# Designing a Minibinder for DNA Recombination-Mediator Protein A

Target, DNA recombination-mediator protein A: MKRIGVTGHRSIPDEALGHVRDGLRAVLREHEGPLEALSSLAEGADQLFAAIALECGADLTVVIPSGDYEDRFEDPGALAGYRRLKGRASQEIRLAFARSTDEAYYAAGTYIADSCDRLVAVWDGLPARGHGGTAEIVAYARALGKPVTVVWREGAARD

Starting minibinder: SMREEVRRFLEERLPELDEEQRREIEETIGRLIELFGREGATLEELREEFHRVRERILELGEELGIDPEFTARAVYAVSRLYVEHVSRRLQ

Here is the predicted structure of the unmutated complex.
Amino acid sequence: MKRIGVTGHRSIPDEALGHVRDGLRAVLREHEGPLEALSSLAEGADQLFAAIALECGADLTVVIPSGDYEDRFEDPGALAGYRRLKGRASQEIRLAFARSTDEAYYAAGTYIADSCDRLVAVWDGLPARGHGGTAEIVAYARALGKPVTVVWREGAARD
Amino acid sequence: SMREEVRRFLEERLPELDEEQRREIEETIGRLIELFGREGATLEELREEFHRVRERILELGEELGIDPEFTARAVYAVSRLYVEHVSRRLQ
């Protein structure tokens, strides 16, 4: 079983979206045989990755950081996407946090990085700027020596 | 010092550790900190010691029934120190 985890921004600008989709497919299609995709299904990169992974025939593992996680989806479309993708998951990993905190999100991201053979990062490559989770998880994965594939259209702003 | 800060953190966040358990964790973290200062330490050695420390903190949390959020905060702090050190070496 090859395991690929995701980290990435919750907002992907329209001009980057096609490139991001293509990059995610390329990473997921490089591997033949059983494939497991790990995602927390946050709005943006996480859900996009999960949807594409399922199209590629992967088993989806959802890493749920906290008991109140669904309450943090402000956009009804994002919440609907979360529930739909979670319903297609082969496994759920529920962390012990009651509340969604930076520690809970970091624990979920590091769980994914620990568990995967490769991390794909939908990330503009810049330091944290109100979106500190992605940069922190990439740094963690690189410190562990895990391969990190960055998928982003050069020049696209994350805002 | 970083060792003294770690000891204080453990006393505040894992108060139910007995003296022997606290000493064991402090020694494990201390070895990681010593590796930070040693020019010859490999990234593999640092990673292995980081995992030993992380796993021991998690084990003690389970053994003592400590709130998982407190154990997670201890792991978070150690993870940040490890990543900061290794990231500087990778530059």

Every structure and outcome described here was computed, and none rests on a measurement.

## The helical face and its surroundings

Trial 1 made the substitution Val83→Phe in helix 4 of the binder, and predicted affinity was far lower. Valine had rested against the target's Ala139 and Tyr140, whereas the variant could not be placed reliably on the target. The site probably has room for a small branched side chain but not for an aromatic ring. The starting design remained the running best.

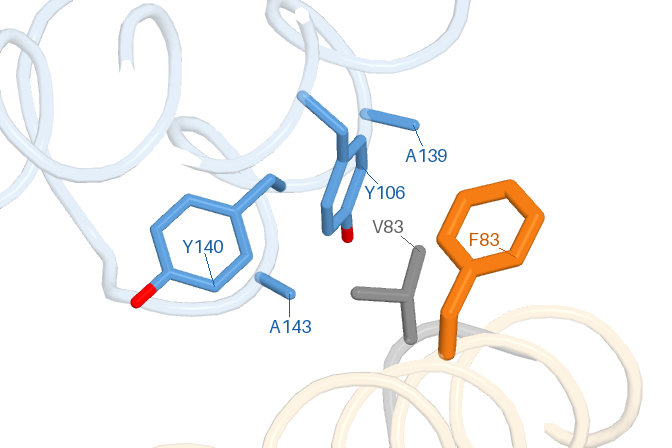
Val83→Phe, laid onto the earlier design's pose, with the old side chain in gray, the new one in orange and target Tyr106, Ala139, Tyr140 and Ala143 in blue. Throughout, dashed lines are the polar contacts of just the one model drawn; the text follows the consensus of the predictions, so the two can differ.

In trial 2, Leu58→Ala in helix 3 was favored by the calculation. Neither side chain made a lasting contact with the target, although a salt bridge appeared elsewhere, between binder Arg13 and target Glu103. The smaller residue may have let the helices settle differently, but the contacts do not establish a cause. Ala58 was carried forward.

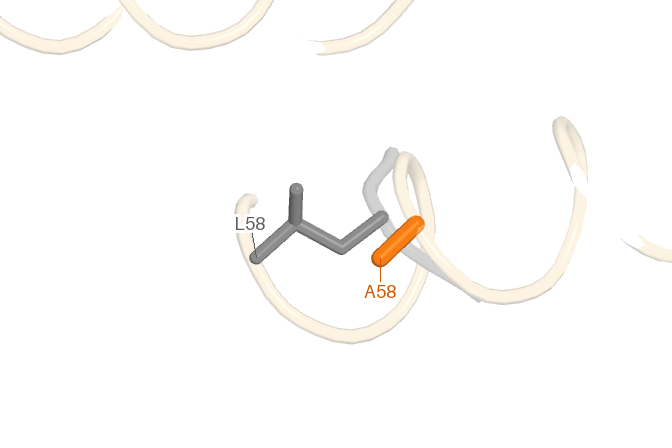
Leu58→Ala, with no target residue near enough to be drawn.

Trial 3 introduced Ser79→Gln in helix 4 and left predicted affinity essentially unchanged. Serine had only grazed the target's Tyr106 and Tyr140. The longer glutamine lay against both rings and formed a hydrogen bond to target Thr110. The cost of immobilizing and dehydrating a flexible polar side chain may have offset these gains, and the substitution was not adopted.

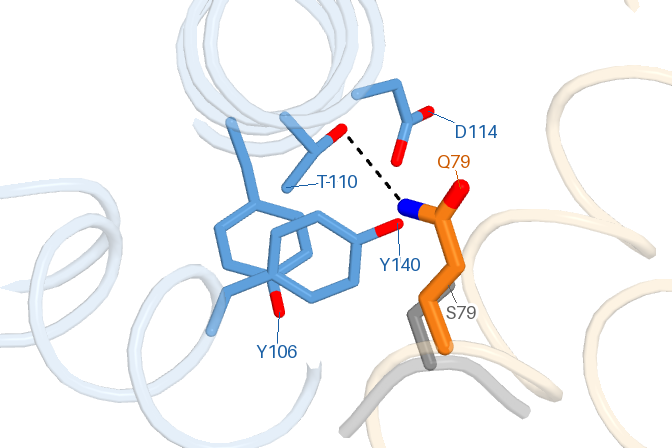
Ser79→Gln among target Tyr106, Thr110, Asp114 and Tyr140.

Phe50→Leu in helix 3, the substitution of trial 4, was predicted to diminish binding sharply. The phenyl ring had pressed against the target's Tyr140 and Leu144, which leucine scarcely reached. Binder Arg47 gained a hydrogen bond to the backbone of target Leu144, and binder Arg73 met target Phe97, while the Arg13 salt bridge disappeared. Poorer coverage of a hydrophobic patch is the likeliest explanation, and Phe50 stayed.

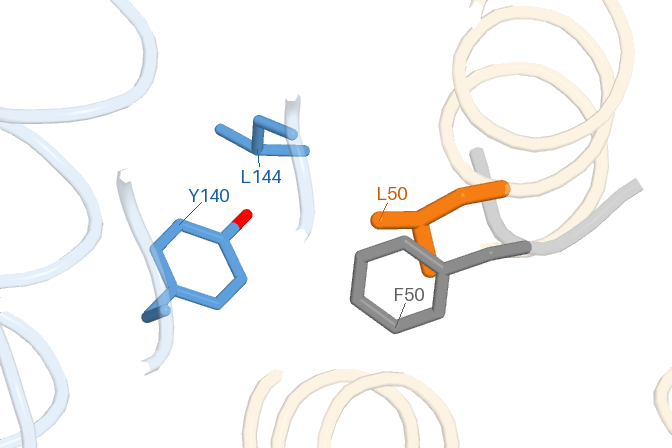
Phe50→Leu beside target Tyr140 and Leu144.

## Arginines around the rim

Trial 5 tested Arg13→Gln in helix 1, with no appreciable effect on predicted affinity. The salt bridge to target Glu103 was lost, and glutamine found no steady partner. Exposed ion pairs often contribute little because water solvates the separate charges well, so this bridge probably did not explain the gain in trial 2. The running best kept Arg13.

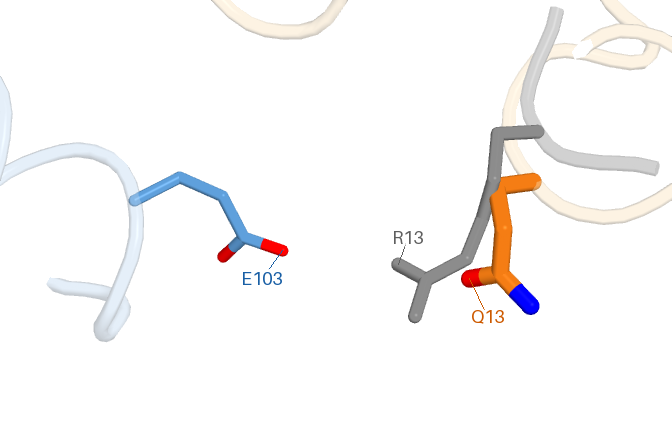
Arg13→Gln near target Glu103.

With Arg47→Phe in helix 3, predicted affinity decreased in trial 6. Both side chains leaned on target Leu144, so the contacts leave the decline unexplained. A hydrophobic neighbor was evidently not enough to make phenylalanine the better choice, and arginine was retained.

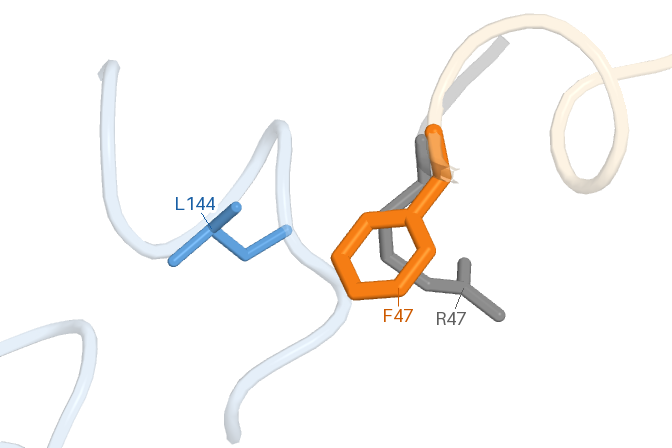
Arg47→Phe next to target Leu144.

Trial 7 combined Arg54→Tyr in helix 3 with Ser79→Ile in helix 4, and the pair was strongly disfavored by the calculation. Arg54 had formed a salt bridge with target Asp114 and a hydrogen bond with target Tyr140, while Ser79 had lightly touched the target's Tyr106 and Tyr140. The variant had no dependable binding geometry. Loss of the charge pair, crowding by the branched isoleucine, or both could have been responsible. Neither substitution was kept.

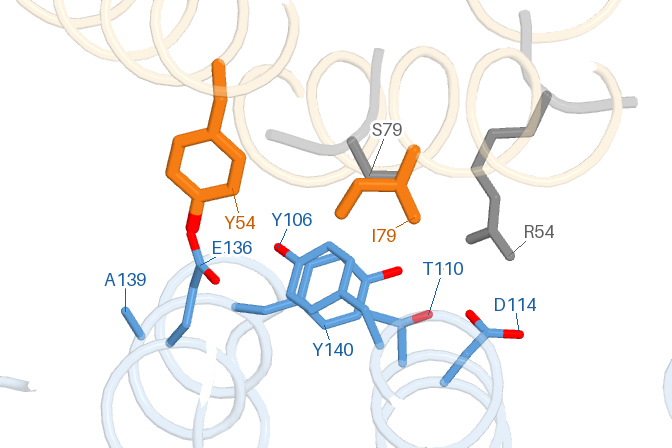
Arg54→Tyr and Ser79→Ile with target Tyr106, Thr110, Asp114, Glu136, Ala139 and Tyr140.

## Helix 4 and positions away from the target

In trial 8, Tyr82→Phe in helix 4 was predicted to boost binding. Tyrosine had touched target Ala143 and hydrogen-bonded to its backbone. Phenylalanine gave up that bond but lay against both Ala143 and Leu144, and binder Arg47 now formed hydrogen bonds to the backbone of those same residues. The Arg13 salt bridge was lost. Removing the hydroxyl plausibly improved the ring's fit while freeing a backbone carbonyl for arginine. This variant became the running best.

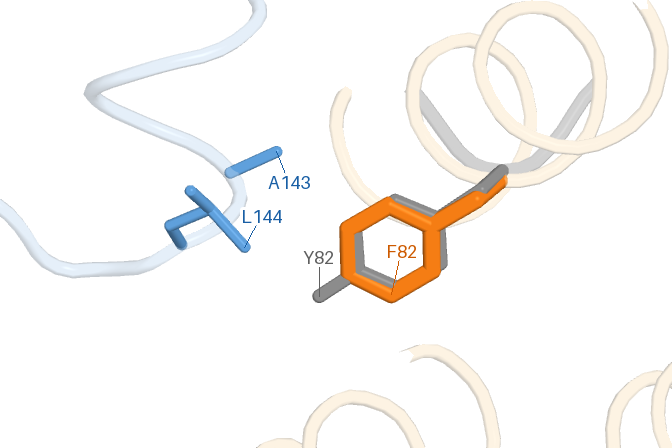
Tyr82→Phe beside target Ala143 and Leu144.

Trial 9 paired Tyr76→Trp with Phe82→Leu, both in helix 4, and predicted affinity was lower. Tryptophan preserved tyrosine's contacts with target Glu103 and Tyr106 and also reached Glu136. Leucine, however, lost target Ala143 and only brushed Leu144, and binder Arg80 no longer rested on target Tyr106. Either the larger ring at 76 or the smaller side chain at 82 might account for the result. Both were discarded.

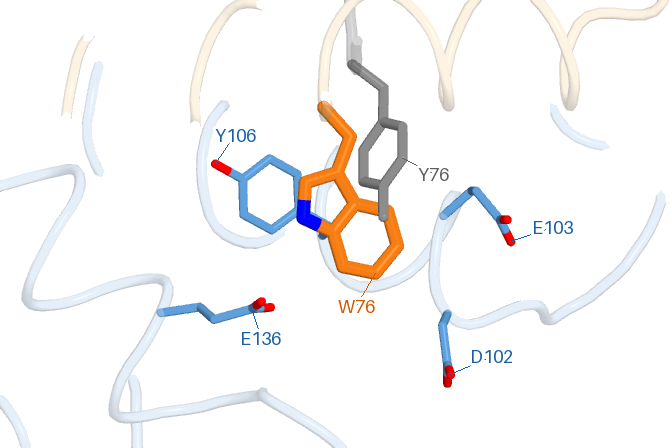
Tyr76→Trp among target Asp102, Glu103, Tyr106 and Glu136.

The calculation was indifferent to Gly37→Ala in helix 2, tested in trial 10. Neither residue engaged the target consistently. Alanine generally stabilizes a helix relative to glycine, but any such effect did not show in predicted binding, and Gly37 remained.

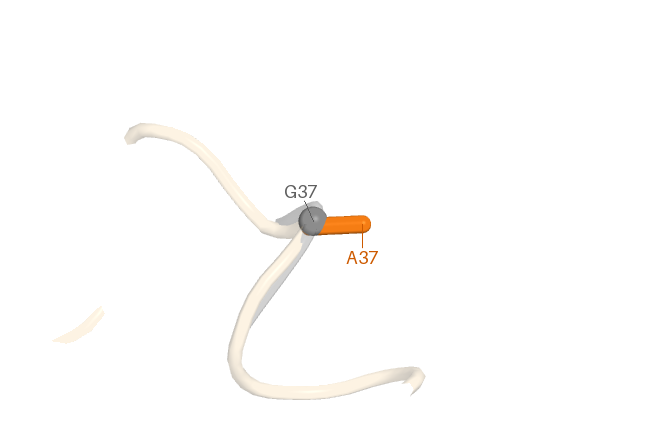
Gly37→Ala, with no target residue within drawing distance.

Trial 11 made Arg73→Leu in helix 4, and predicted affinity increased. Arginine had lain along target Glu103 and formed a salt bridge with it. Leucine still touched Glu103 and added contact with target Phe97. Covering that aromatic ring with a nonpolar side chain appears to have been worth more than the ion pair. Leu73 joined the running best.

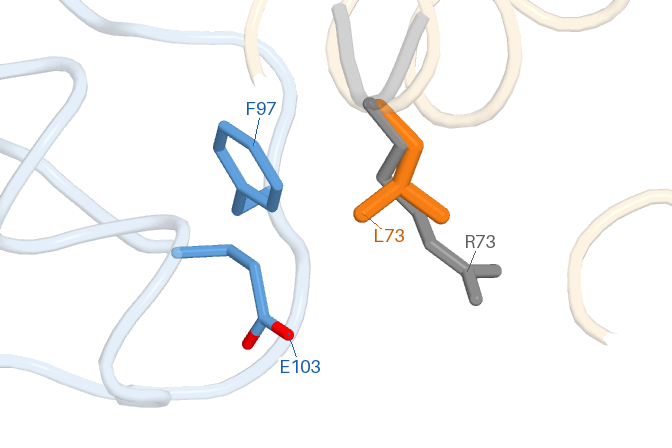
Arg73→Leu with target Phe97 and Glu103.

Together, Leu73→Asn and Leu90→Trp, the helix 4 substitutions of trial 12, were expected to reduce affinity. The polar asparagine made only marginal contact with target Phe97 and Glu103. Near the binder's C terminus, Leu90 had skimmed target Arg142 and Ala143, but tryptophan held no stable contact. The result fits a preference for nonpolar packing at 73, although the two effects cannot be separated. Both leucines stayed.

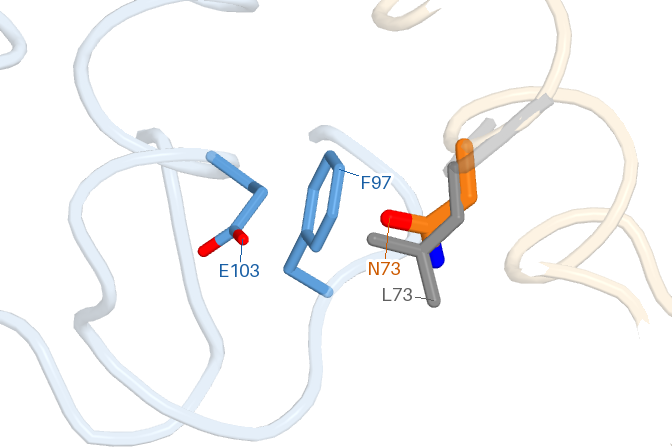
Leu73→Asn with target Phe97 and Glu103.

In trial 13, Glu39→Pro in a binder loop left predicted affinity about where it was. Proline can stiffen a loop by restricting its backbone, but this position had no persistent contact with the target before or after. The substitution was set aside.

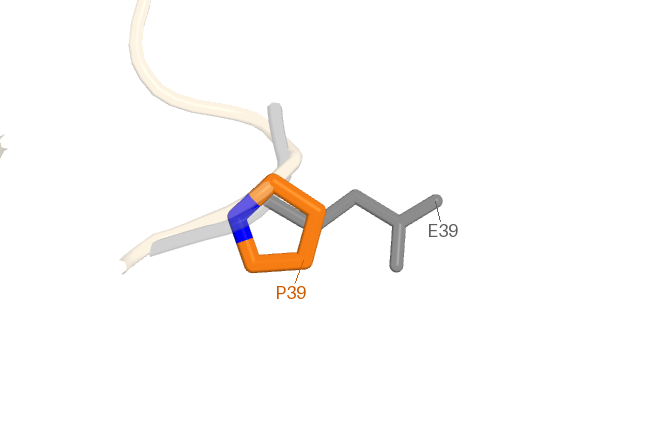
Glu39→Pro, with no target residue close enough to appear.

Tyr76→Phe in helix 4 was about neutral for predicted binding in trial 14. Phenylalanine met target Glu103 and Tyr106 just as tyrosine had, suggesting that the hydroxyl contributed little. The same chemical change had been favored at position 82, which shows how much a hydroxyl's value depends on its surroundings. Tyr76 was retained.

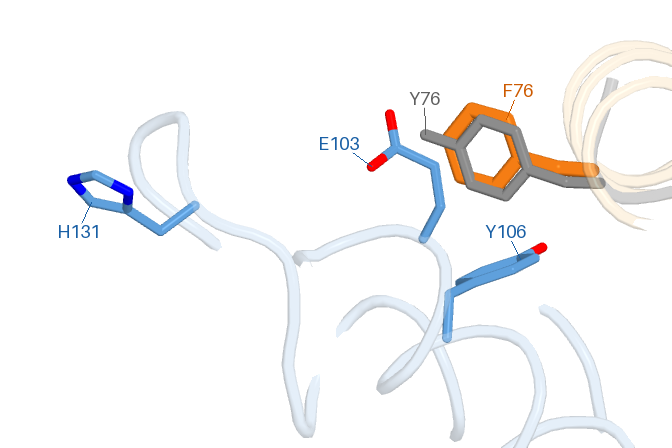
Tyr76→Phe near target Glu103, Tyr106 and His131.

## Near target Thr110 and Ala143

Trial 15 joined Asp67→Glu, in the loop before helix 4, with Ser79→Gln, and predicted affinity was higher. Neither acidic residue at 67 contacted the target steadily. Gln79 replaced serine's glancing contacts with close packing against target Tyr106, Thr110 and Tyr140, and a hydrogen bond to Thr110. Yet Ser79→Gln alone had been neutral in trial 3, so the gain may have depended on Glu67 or on the substitutions adopted in between. Both changes were carried forward.

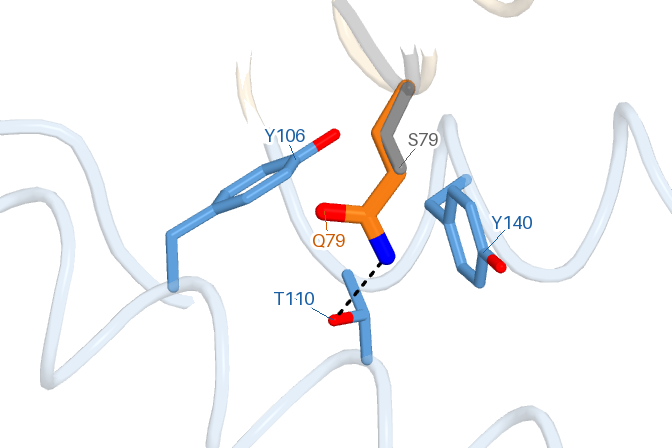
Ser79→Gln among target Tyr106, Thr110 and Tyr140.

Trial 16 introduced Arg47→Trp in helix 3, and predicted affinity held steady. Tryptophan maintained the contact with target Leu144 and the hydrogen bond to the Ala143 backbone, but lost the bond to the Leu144 backbone. Arginine and tryptophan can both donate a hydrogen bond, which may distinguish them from phenylalanine, although trial 6 used an earlier design in which Arg47 lacked these bonds. The running best was unchanged.

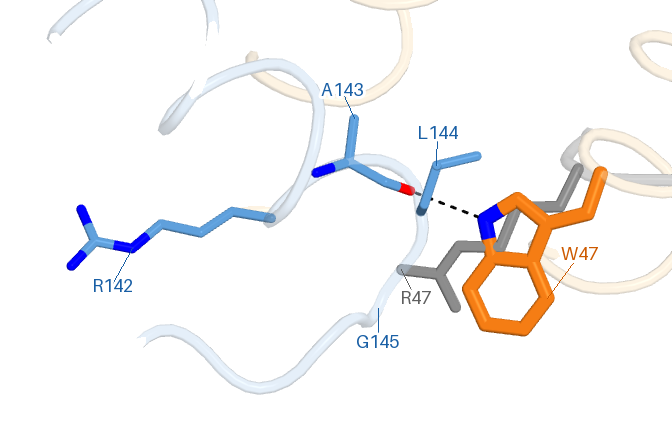
Arg47→Trp beside target Arg142, Ala143, Leu144 and Gly145.

## The interface as a whole

The best design overall came from trial 15 and carried Leu58→Ala, Asp67→Glu, Arg73→Leu, Ser79→Gln and Tyr82→Phe. Its predicted affinity was far higher than that of the starting design, and its interface was modelled with confidence.

Final minibinder: SMREEVRRFLEERLPELDEEQRREIEETIGRLIELFGREGATLEELREEFHRVRERIAELGEELGIEPEFTALAVYAVQRLFVEHVSRRLQ

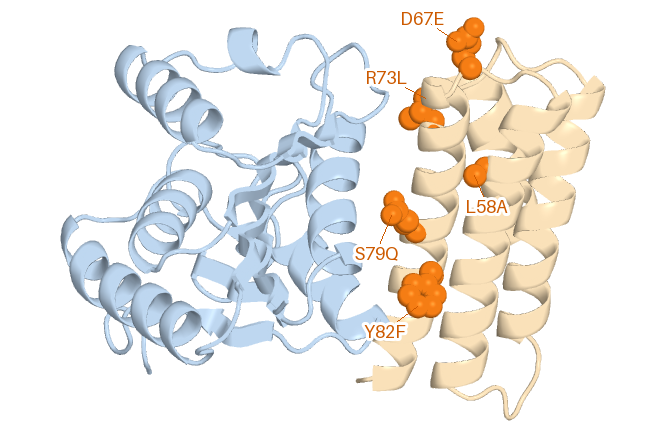
The final complex, with the target in pale blue, the binder in pale orange and the side chains that differ from the start as orange spheres.

The predictions favor a binder that presents helices 3 and 4 with nonpolar side chains of well-matched size. Phe50 covers target Tyr140 and Leu144, Phe82 and Val86 meet target Ala143, and a compact Val83 fits against target Ala139 and Tyr140. Toward the other end of the interface, Ala72 and Leu73 join Glu69 around target Phe97, while either tyrosine or phenylalanine at 76 lies against target Glu103 and Tyr106.

Around this packing, the favored design pairs binder Arg54 with target Asp114 and binder Arg80 with target Glu136, although neither bridge was tested alone. A hydrogen-bond donor appears to suit position 47, and glutamine at 79 reaches target Thr110, though it was favored only in combination. The Arg13 salt bridge, present again in the final model, seems dispensable.

The calculations argue against a bulky ring at 83, leucine in place of the ring at 50, and phenylalanine at 47. With less certainty, because the changes came in pairs, they also discourage removing the charge at 54, shrinking the side chain at 82 and placing a short polar residue at 73.